The target is a HipB-like HTH protein from Staphylococcus.

Target sequence: MEYINEIIATNLRKIRNQKRMSLDDLSKLTSVSKAVLFQIEKGTTNPTISTLWKIAEGLNIPLSNIIHKRKSVTIVRKDETIPLNDNSNNVKIYSHIPCYRNLEIFDIVLNKDGVLESNGHDIGAEELVFIKVGKVKVTIENEEFILTENEILRFDSNVSHSYENIGSEECIVMIVNHLVSL

Starting binder sequence: SKRRIILEADVPNNRESELKYLSEAVAFARFIFKARNLTVEMTDDEIVITHGDDEMIVRLRRKRR

A model of the two together, with the target as the first chain:
Amino acid sequence: MEYINEIIATNLRKIRNQKRMSLDDLSKLTSVSKAVLFQIEKGTTNPTISTLWKIAEGLNIPLSNIIHKRKSVTIVRKDETIPLNDNSNNVKIYSHIPCYRNLEIFDIVLNKDGVLESNGHDIGAEELVFIKVGKVKVTIENEEFILTENEILRFDSNVSHSYENIGSEECIVMIVNHLVSL
Amino acid sequence: SKRRIILEADVPNNRESELKYLSEAVAFARFIFKARNLTVEMTDDEIVITHGDDEMIVRLRRKRR
């Protein structure tokens, strides 16, 4: 078992070397001091979340690239993901793959009257929508599409869209979001 | 538009879980706001993610001990 600070150190060293940056270059890009970056790369410090976010933002990479050990095989077991609960919109969100090589995978549970709304992407993106359970209305701009269990929708997600449970029972929708510009 | 989303989550009280959950929350915010340029701030009880006038607040419920 590796400690989280060693994982972060290894990842940051690899990313910096791949981009051919000095610690001074990285310090300027991220607004994190060279001393702090040095300690992080030694694996001897436990950086704050704010510091890790500054590094990820400066490098223009997902935070997951810094904090997760890269594996050739990854399994996300059931109940491993802690849901985000949007009680006012009757939605639960499971972010199973928060970002891997520009892919994000969510399970969205829409309870009765559940609605999830998403903005249009300004950067090239596509969504694949898999109806695992129930009946869902997907609205893309001004067009409506009704999907039922085991059906799949793929669309260019550069426009506003929404998912609405139009049945009386719970719906489960898996969304694969592919971010082309990263 | 001004959009404010409030989410709740039960999170184990350890750093590894906090970092994992942060990455999961940020991924969802990116998906909903469709934006790369997010501002992220974290306190003991909340993660606040903003893009322009849009805000996502994730309230963390931690088990004692």
């Amino acid at each position: 078992m590796e400690y989280i600070n060693e994982i972060i150190a290894t990842n940051l060293r690899k990313i910096r070397n791949q981009k051919r940056m000095s610690l001074d270059d990285l310090s300027k890009l991220t607004s994190v001091s060279k001393a702090v970056l040095f300690q992080i790369e030694k694996g001897t410090t436990n950086p704050t979340i704010s510091t890790l976010w500054k590094i990820a933002e400066g490098l223009n990479i997902p935070l997951s690239n810094i904090i997760h050990k890269r594996k050739s095989v990854t399994i996300v077991r059931k109940d491993e993901t802690i849901p985000l609960n949007d009680n006012s919109n009757n939605v639960k969100i499971y972010s199973h793959i928060p970002c891997y090589r520009n892919l994000e995978i969510f399970d969205i549970v829409l309870n009765k009257d559940g609605v999830l709304e998403s903005n249009g992407h300004d950067i090239g993106a596509e969504e694949l929508v898999f109806i695992k359970v129930g009946k869902v209305k997907v609205t893309i701009e001004n067009e409506e599409f009704i999907l039922t269990e085991n059906e799949i929708l793929r669309f260019d997600s550069n426009v506003s869209h929404s998912y609405e449970n139009i049945g009386s029972e719970e719906c489960i929708v898996m969304i694969v979001n592919h971010l082309v510009s990263l | 538009s001004k959009r404010r989303i409030i989410l709740e989550a039960d999170v184990p009280n350890n750093r590894e879980s906090e970092l994992k959950y942060l990455s999961e929350a940020v991924a969802f915010a990116r998906f909903i706001f469709k934006a790369r340029n997010l501002t992220v701030e974290m306190t003991d009880d909340e993660i606040v993610i903003t893009h322009g006038d849009d805000e996502m607040i994730v309230r963390l419920r931690r088990k004692r001990r």

Every structure and binding outcome described here was predicted by computer, and none was measured.

The first variant made the edit F31L in the starting design, the initial template. F31, on the binder's first helix, lay against target F106, E127, I175 and N177, with its backbone hydrogen-bonded to S118. Were the binder to take on F31L, the predicted result would be an improvement in binding, and this variant became the template. Leucine kept F106, N177 and the S118 bond, while binder I32 gained a backbone bond to S118 and binder V58 reached target L84. The smaller hydrophobic side chain may have let the helix settle more comfortably.

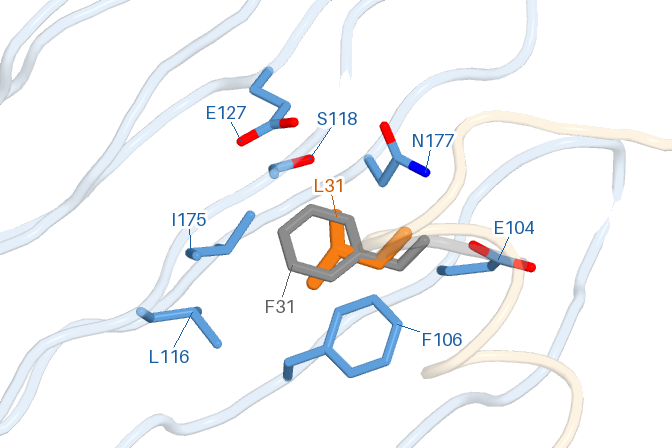
F31L among target F106, L116, S118, E127, I175 and N177, with the old side chain gray, the new one orange and target residues blue. Only one of the repeated predictions is pictured each time, with dashes for its possible hydrogen bonds; the text follows the consensus of the predictions, so the two can differ.

The edit V11I fell on the binder's first strand, where valine had no consistent contact with the target. For predicted binding, V11I was neutral, and the template stood. Isoleucine only grazed target I82, probably burying too little surface to matter.

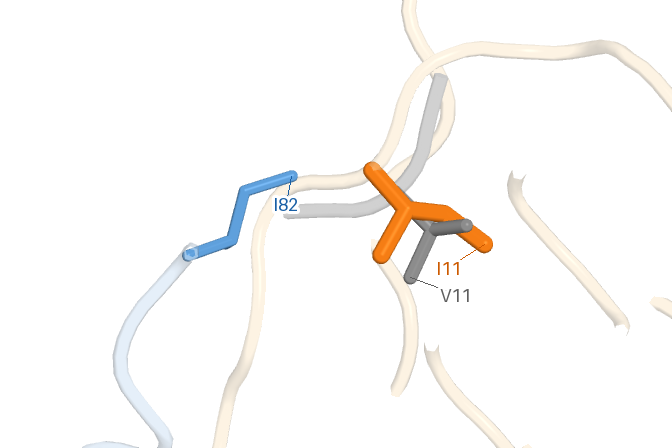
V11I beside target I82.

A27S altered a first-helix alanine that rested against target P98, E104 and F106. In a word, the forecast for A27S was neutral, so it was not kept. Serine stayed against P98 and F106 and hydrogen-bonded to E104, but binder S23, E24 and R30 lost contacts with P98. The gain and losses may have cancelled.

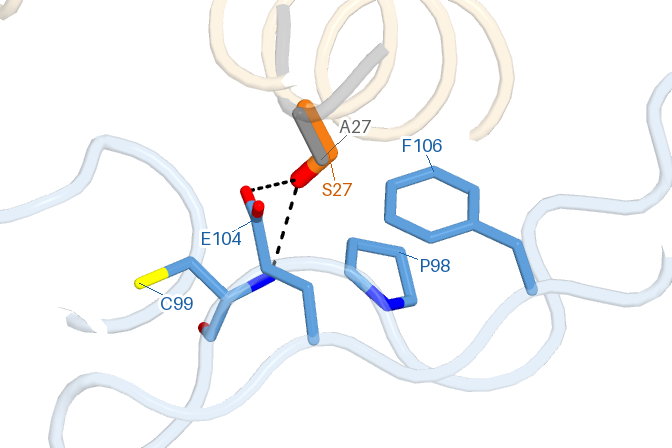
A27S with target P98, C99, E104 and F106.

D10E lengthened an acidic side chain on the first strand that only brushed target I82. Modelled binding with D10E held, and the template was unchanged. Glutamate made the same glancing contact, as might be expected of a charged residue at the rim of an interface.

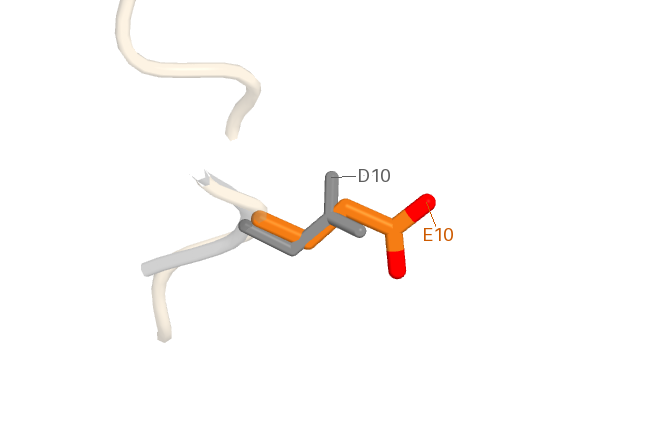
D10E, with no target residue near enough to be drawn.

V58I changed a valine on the binder's fourth strand that touched target L84. Adopting V58I was predicted to leave binding about the same, and the edit was set aside. Isoleucine also met L84 and found no new partner, suggesting that either branched side chain sufficed.

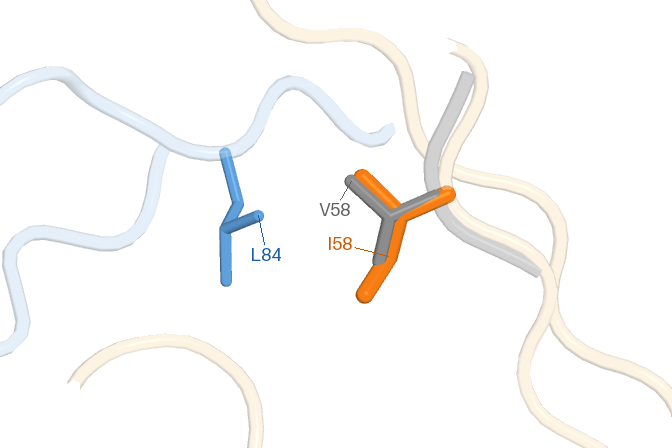
V58I next to target L84.

F28M replaced a first-helix ring that nestled among target L84, I93, F106 and L116. For computed binding, F28M was severely detrimental, and the template kept its phenylalanine. Methionine held L84 and I93 but lost F106 and L116. The bonds from binder R30 to target P98 and from binder I32 to target S118 also disappeared, as did the contact of binder V58 with L84. A slender, flexible chain apparently could not fill this hydrophobic site as a broad, rigid ring did.

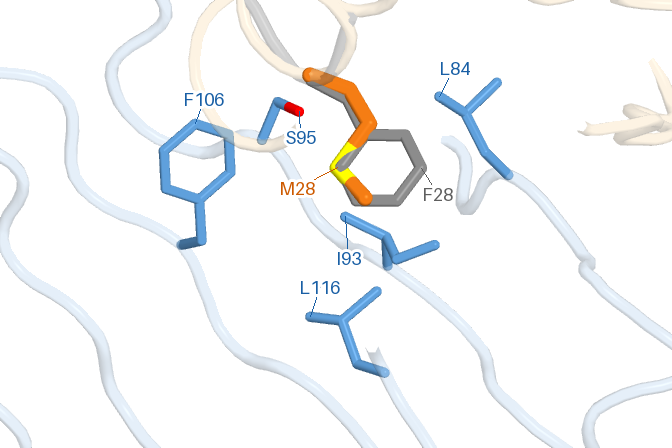
F28M among target L84, I93, S95, F106 and L116.

R30V removed a first-helix arginine that formed a salt bridge with target E104 and a hydrogen bond to the backbone of P98. The one-word prediction for R30V was neutral, and the template remained. Valine gave up both interactions and leaned on target L179, while binder R36 gained hydrogen bonds to target N60 and I61. These may have compensated, or the salt bridge may have been worth little, as is common where water competes for the charges.

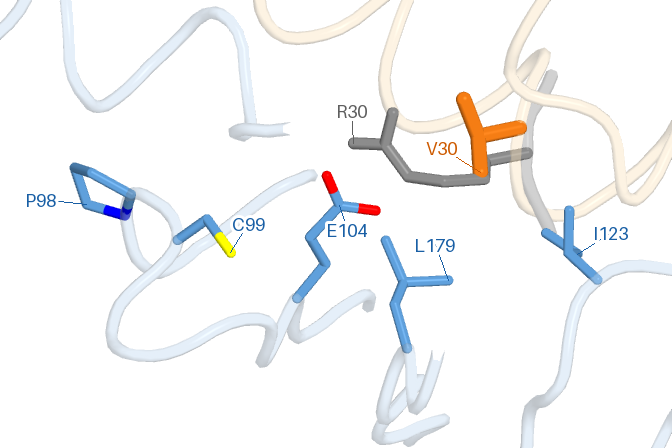
R30V with target P98, C99, E104, I123 and L179.

F33L came at the end of the first helix, where phenylalanine scarcely reached target N119. Predicted binding with F33L improved, and the variant became the template. The backbone of L33 now hydrogen-bonded to N119, and those of binder R30 and L31 to target H121. Binder I32 lost its bond to S118, and binder K34 its salt bridge with E127. Since the new bonds came from the main chain, the likely benefit was a better seating of the helix end against the target loop.

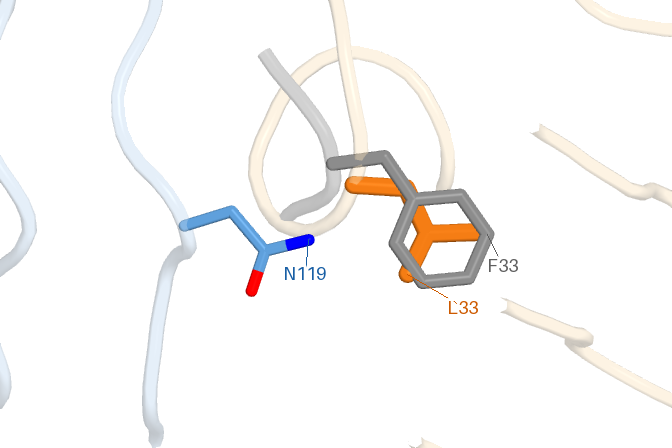
F33L beside target N119.

L22F enlarged a first-helix residue lying against target I49 and L63. Were the binder to carry L22F, no real change in binding would be expected, so leucine stayed. The ring retained both partners and added target W53. This helical face of the target seemed to have room for more bulk without rewarding it.

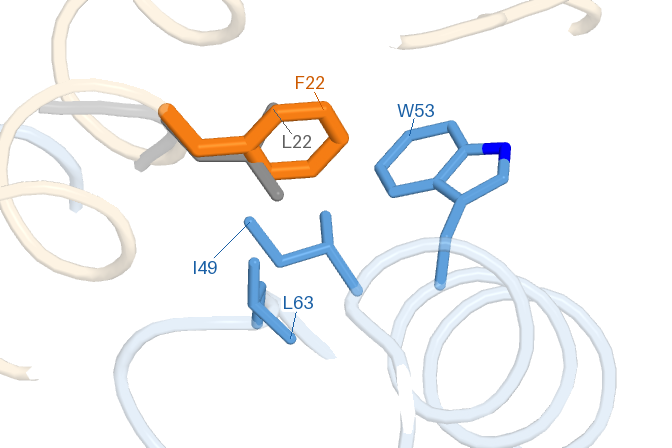
L22F with target I49, W53 and L63.

I32F altered a first-helix residue that touched target L116 and E117 and made a backbone-to-backbone hydrogen bond with N119. For modelled binding, I32F was strongly detrimental, and it was discarded. Phenylalanine kept E117 and the N119 bond but lost L116, and the bonds from binder L31 to H121 and binder L33 to N119 vanished. The ring probably could not fit where isoleucine had, and so disturbed the neighboring backbone.

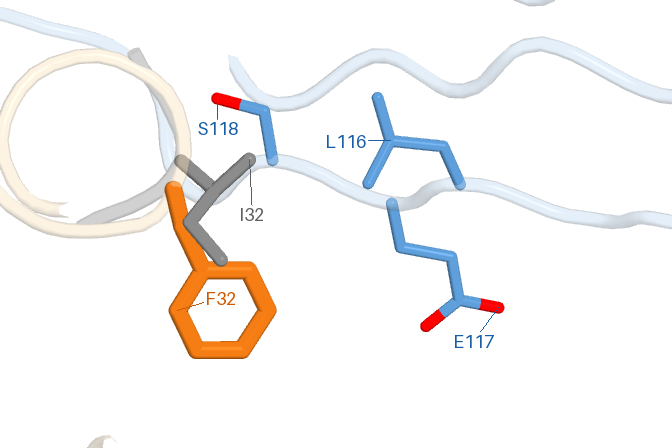
I32F against target L116, E117 and S118.

L19V shortened a first-helix leucine that contacted target I4, I49, L52 and I67. Summed up in a word, the prediction for L19V was neutral, and the template stood. Valine reached only I4 and I67, and binder F28 slipped away from target F106. The contacts do not explain why these losses cost so little.

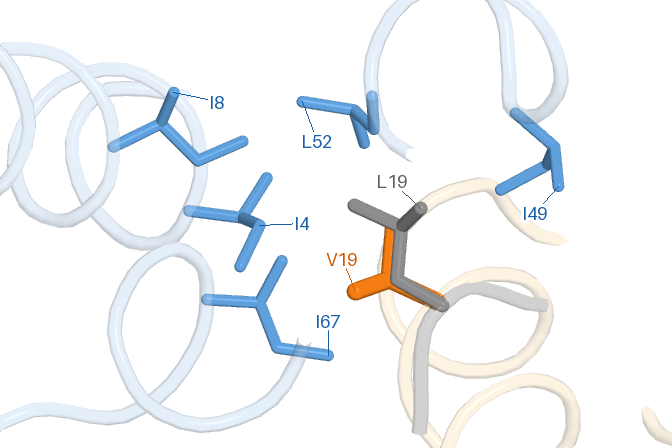
L19V among target I4, I8, I49, L52 and I67.

The next variant combined L31F and V40P. L31 touched target F106, I175 and N177, with backbone bonds to S118 and H121, while V40, on the binder's second strand, lay against target W53. Computed binding with the pair worsened sharply, and neither edit was kept. Proline still met W53. F31 added contacts with L116, E127 and Y163 and touched H121, but lost the backbone bond to it, and binder E24 lost its bond to target S95. The ring may have crowded its site, and proline, lacking an amide hydrogen, may have weakened the binder's sheet. The variant could not separate these effects.

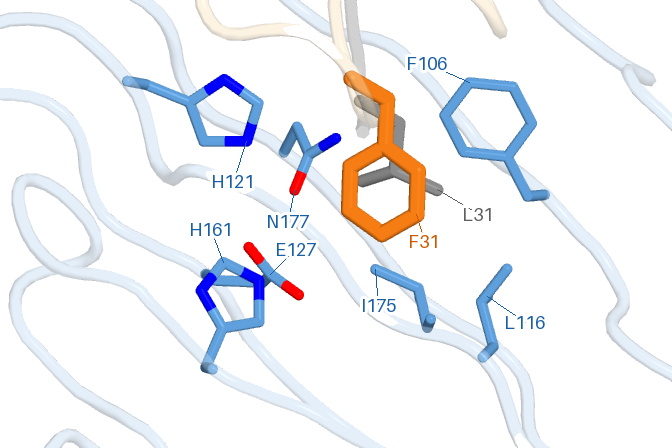
L31F among target F106, L116, H121, E127, I175 and N177.

A27S was then tried on the template containing L33, where the alanine touched target P98 and F106. Taking on A27S was predicted to make no appreciable difference to binding, and alanine was retained. Serine kept both contacts and hydrogen-bonded to E104 and the backbone of P98. These bonds perhaps only repaid the cost of stripping water from the hydroxyl.

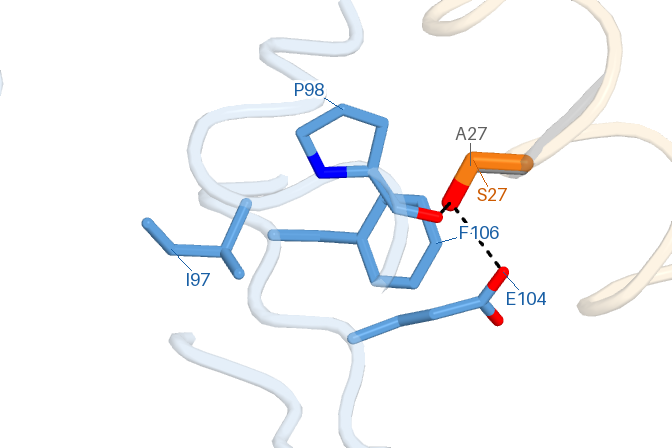
A27S with target I97, P98, E104 and F106.

Y21L and E24S were made together on the first helix. Y21 lay against target I82 and L84 and hydrogen-bonded to the backbone of P83, while E24 touched target S95 and P98 and bonded to S95 through its own backbone. For predicted binding, the pair was beneficial, and the variant became the template. L21 kept only I82, S24 kept only the backbone bond, and binder R30 gained target L182. Trimming bulky polar groups may have eased crowding or the burial of a charge, but the contacts offer no clear explanation, and neither edit can be credited alone.

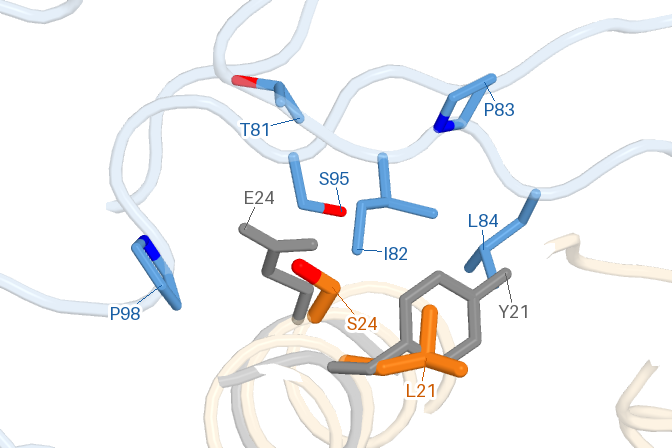
Y21L and E24S with target I82, P83, L84, S95 and P98.

Another variant paired S24T with L31F. Binder S24 had its backbone bond to target S95, and L31 sat against target F106, I175 and N177, with backbone bonds to S118 and H121. In a word, the predicted outcome was worse, and the template was kept. Threonine touched L84 and S95 but lost the hydrogen bond. F31 added L116 and E127 while again forfeiting the H121 bond, and binder S23, A27 and R30 lost their hold on target P98. Either larger residue might have displaced the helix, though the result agreed with the earlier preference for leucine at position 31.

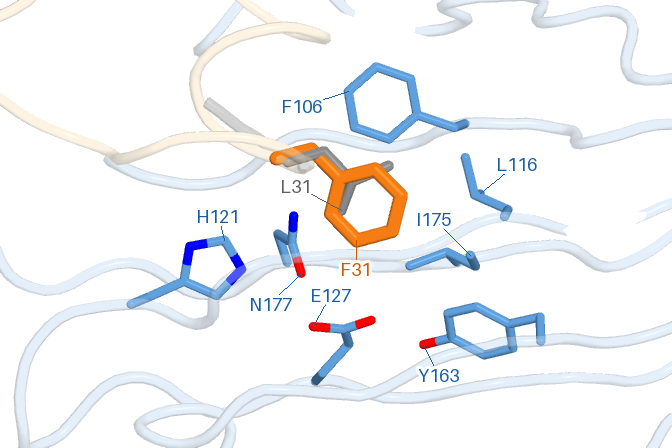
L31F among target F106, L116, H121, E127, Y163, I175 and N177.

The best design overall carried Y21L, E24S, F31L and F33L. It was predicted to bind far better than the starting design, with a confidently modelled interface.

Final binder sequence: SKRRIILEADVPNNRESELKLLSSAVAFARLILKARNLTVEMTDDEIVITHGDDEMIVRLRRKRR

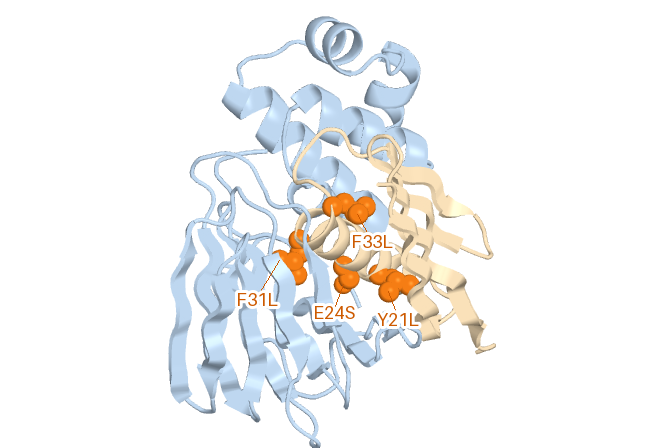
The whole final complex, with the target pale blue, the binder pale orange and the side chains that differ from the start as orange spheres.

The predictions favored a binder whose first helix ended in closely fitted hydrophobic side chains. Position 28 called for the aromatic ring, set among target L84, I93 and L116, and position 32 for isoleucine against L116 and E117. Both of the most damaging single edits cost a contact with L116. Leucine was preferred to phenylalanine at 31, against target F106, I175 and N177, and at 33, with the nearby backbone bonding to target S118, N119 and H121. Leucine at 21 and serine at 24 were favored as a pair.

Binder positions 19 and 22, facing the target's helices, tolerated the hydrophobic substitutions tried, and edits at 10, 11, 27, 30 and 58 made little predicted difference. Binder L7 and E8 along target L84 to D86, R15 at target N46 and P47, and V26 against target W53 were part of both the starting and final interfaces but went untested. The predictions argued against methionine at 28, phenylalanine at 31 to 33 and, less certainly, proline at 40 or threonine at 24. On this target they favored side chains of the right size and shape over those that simply touched more residues.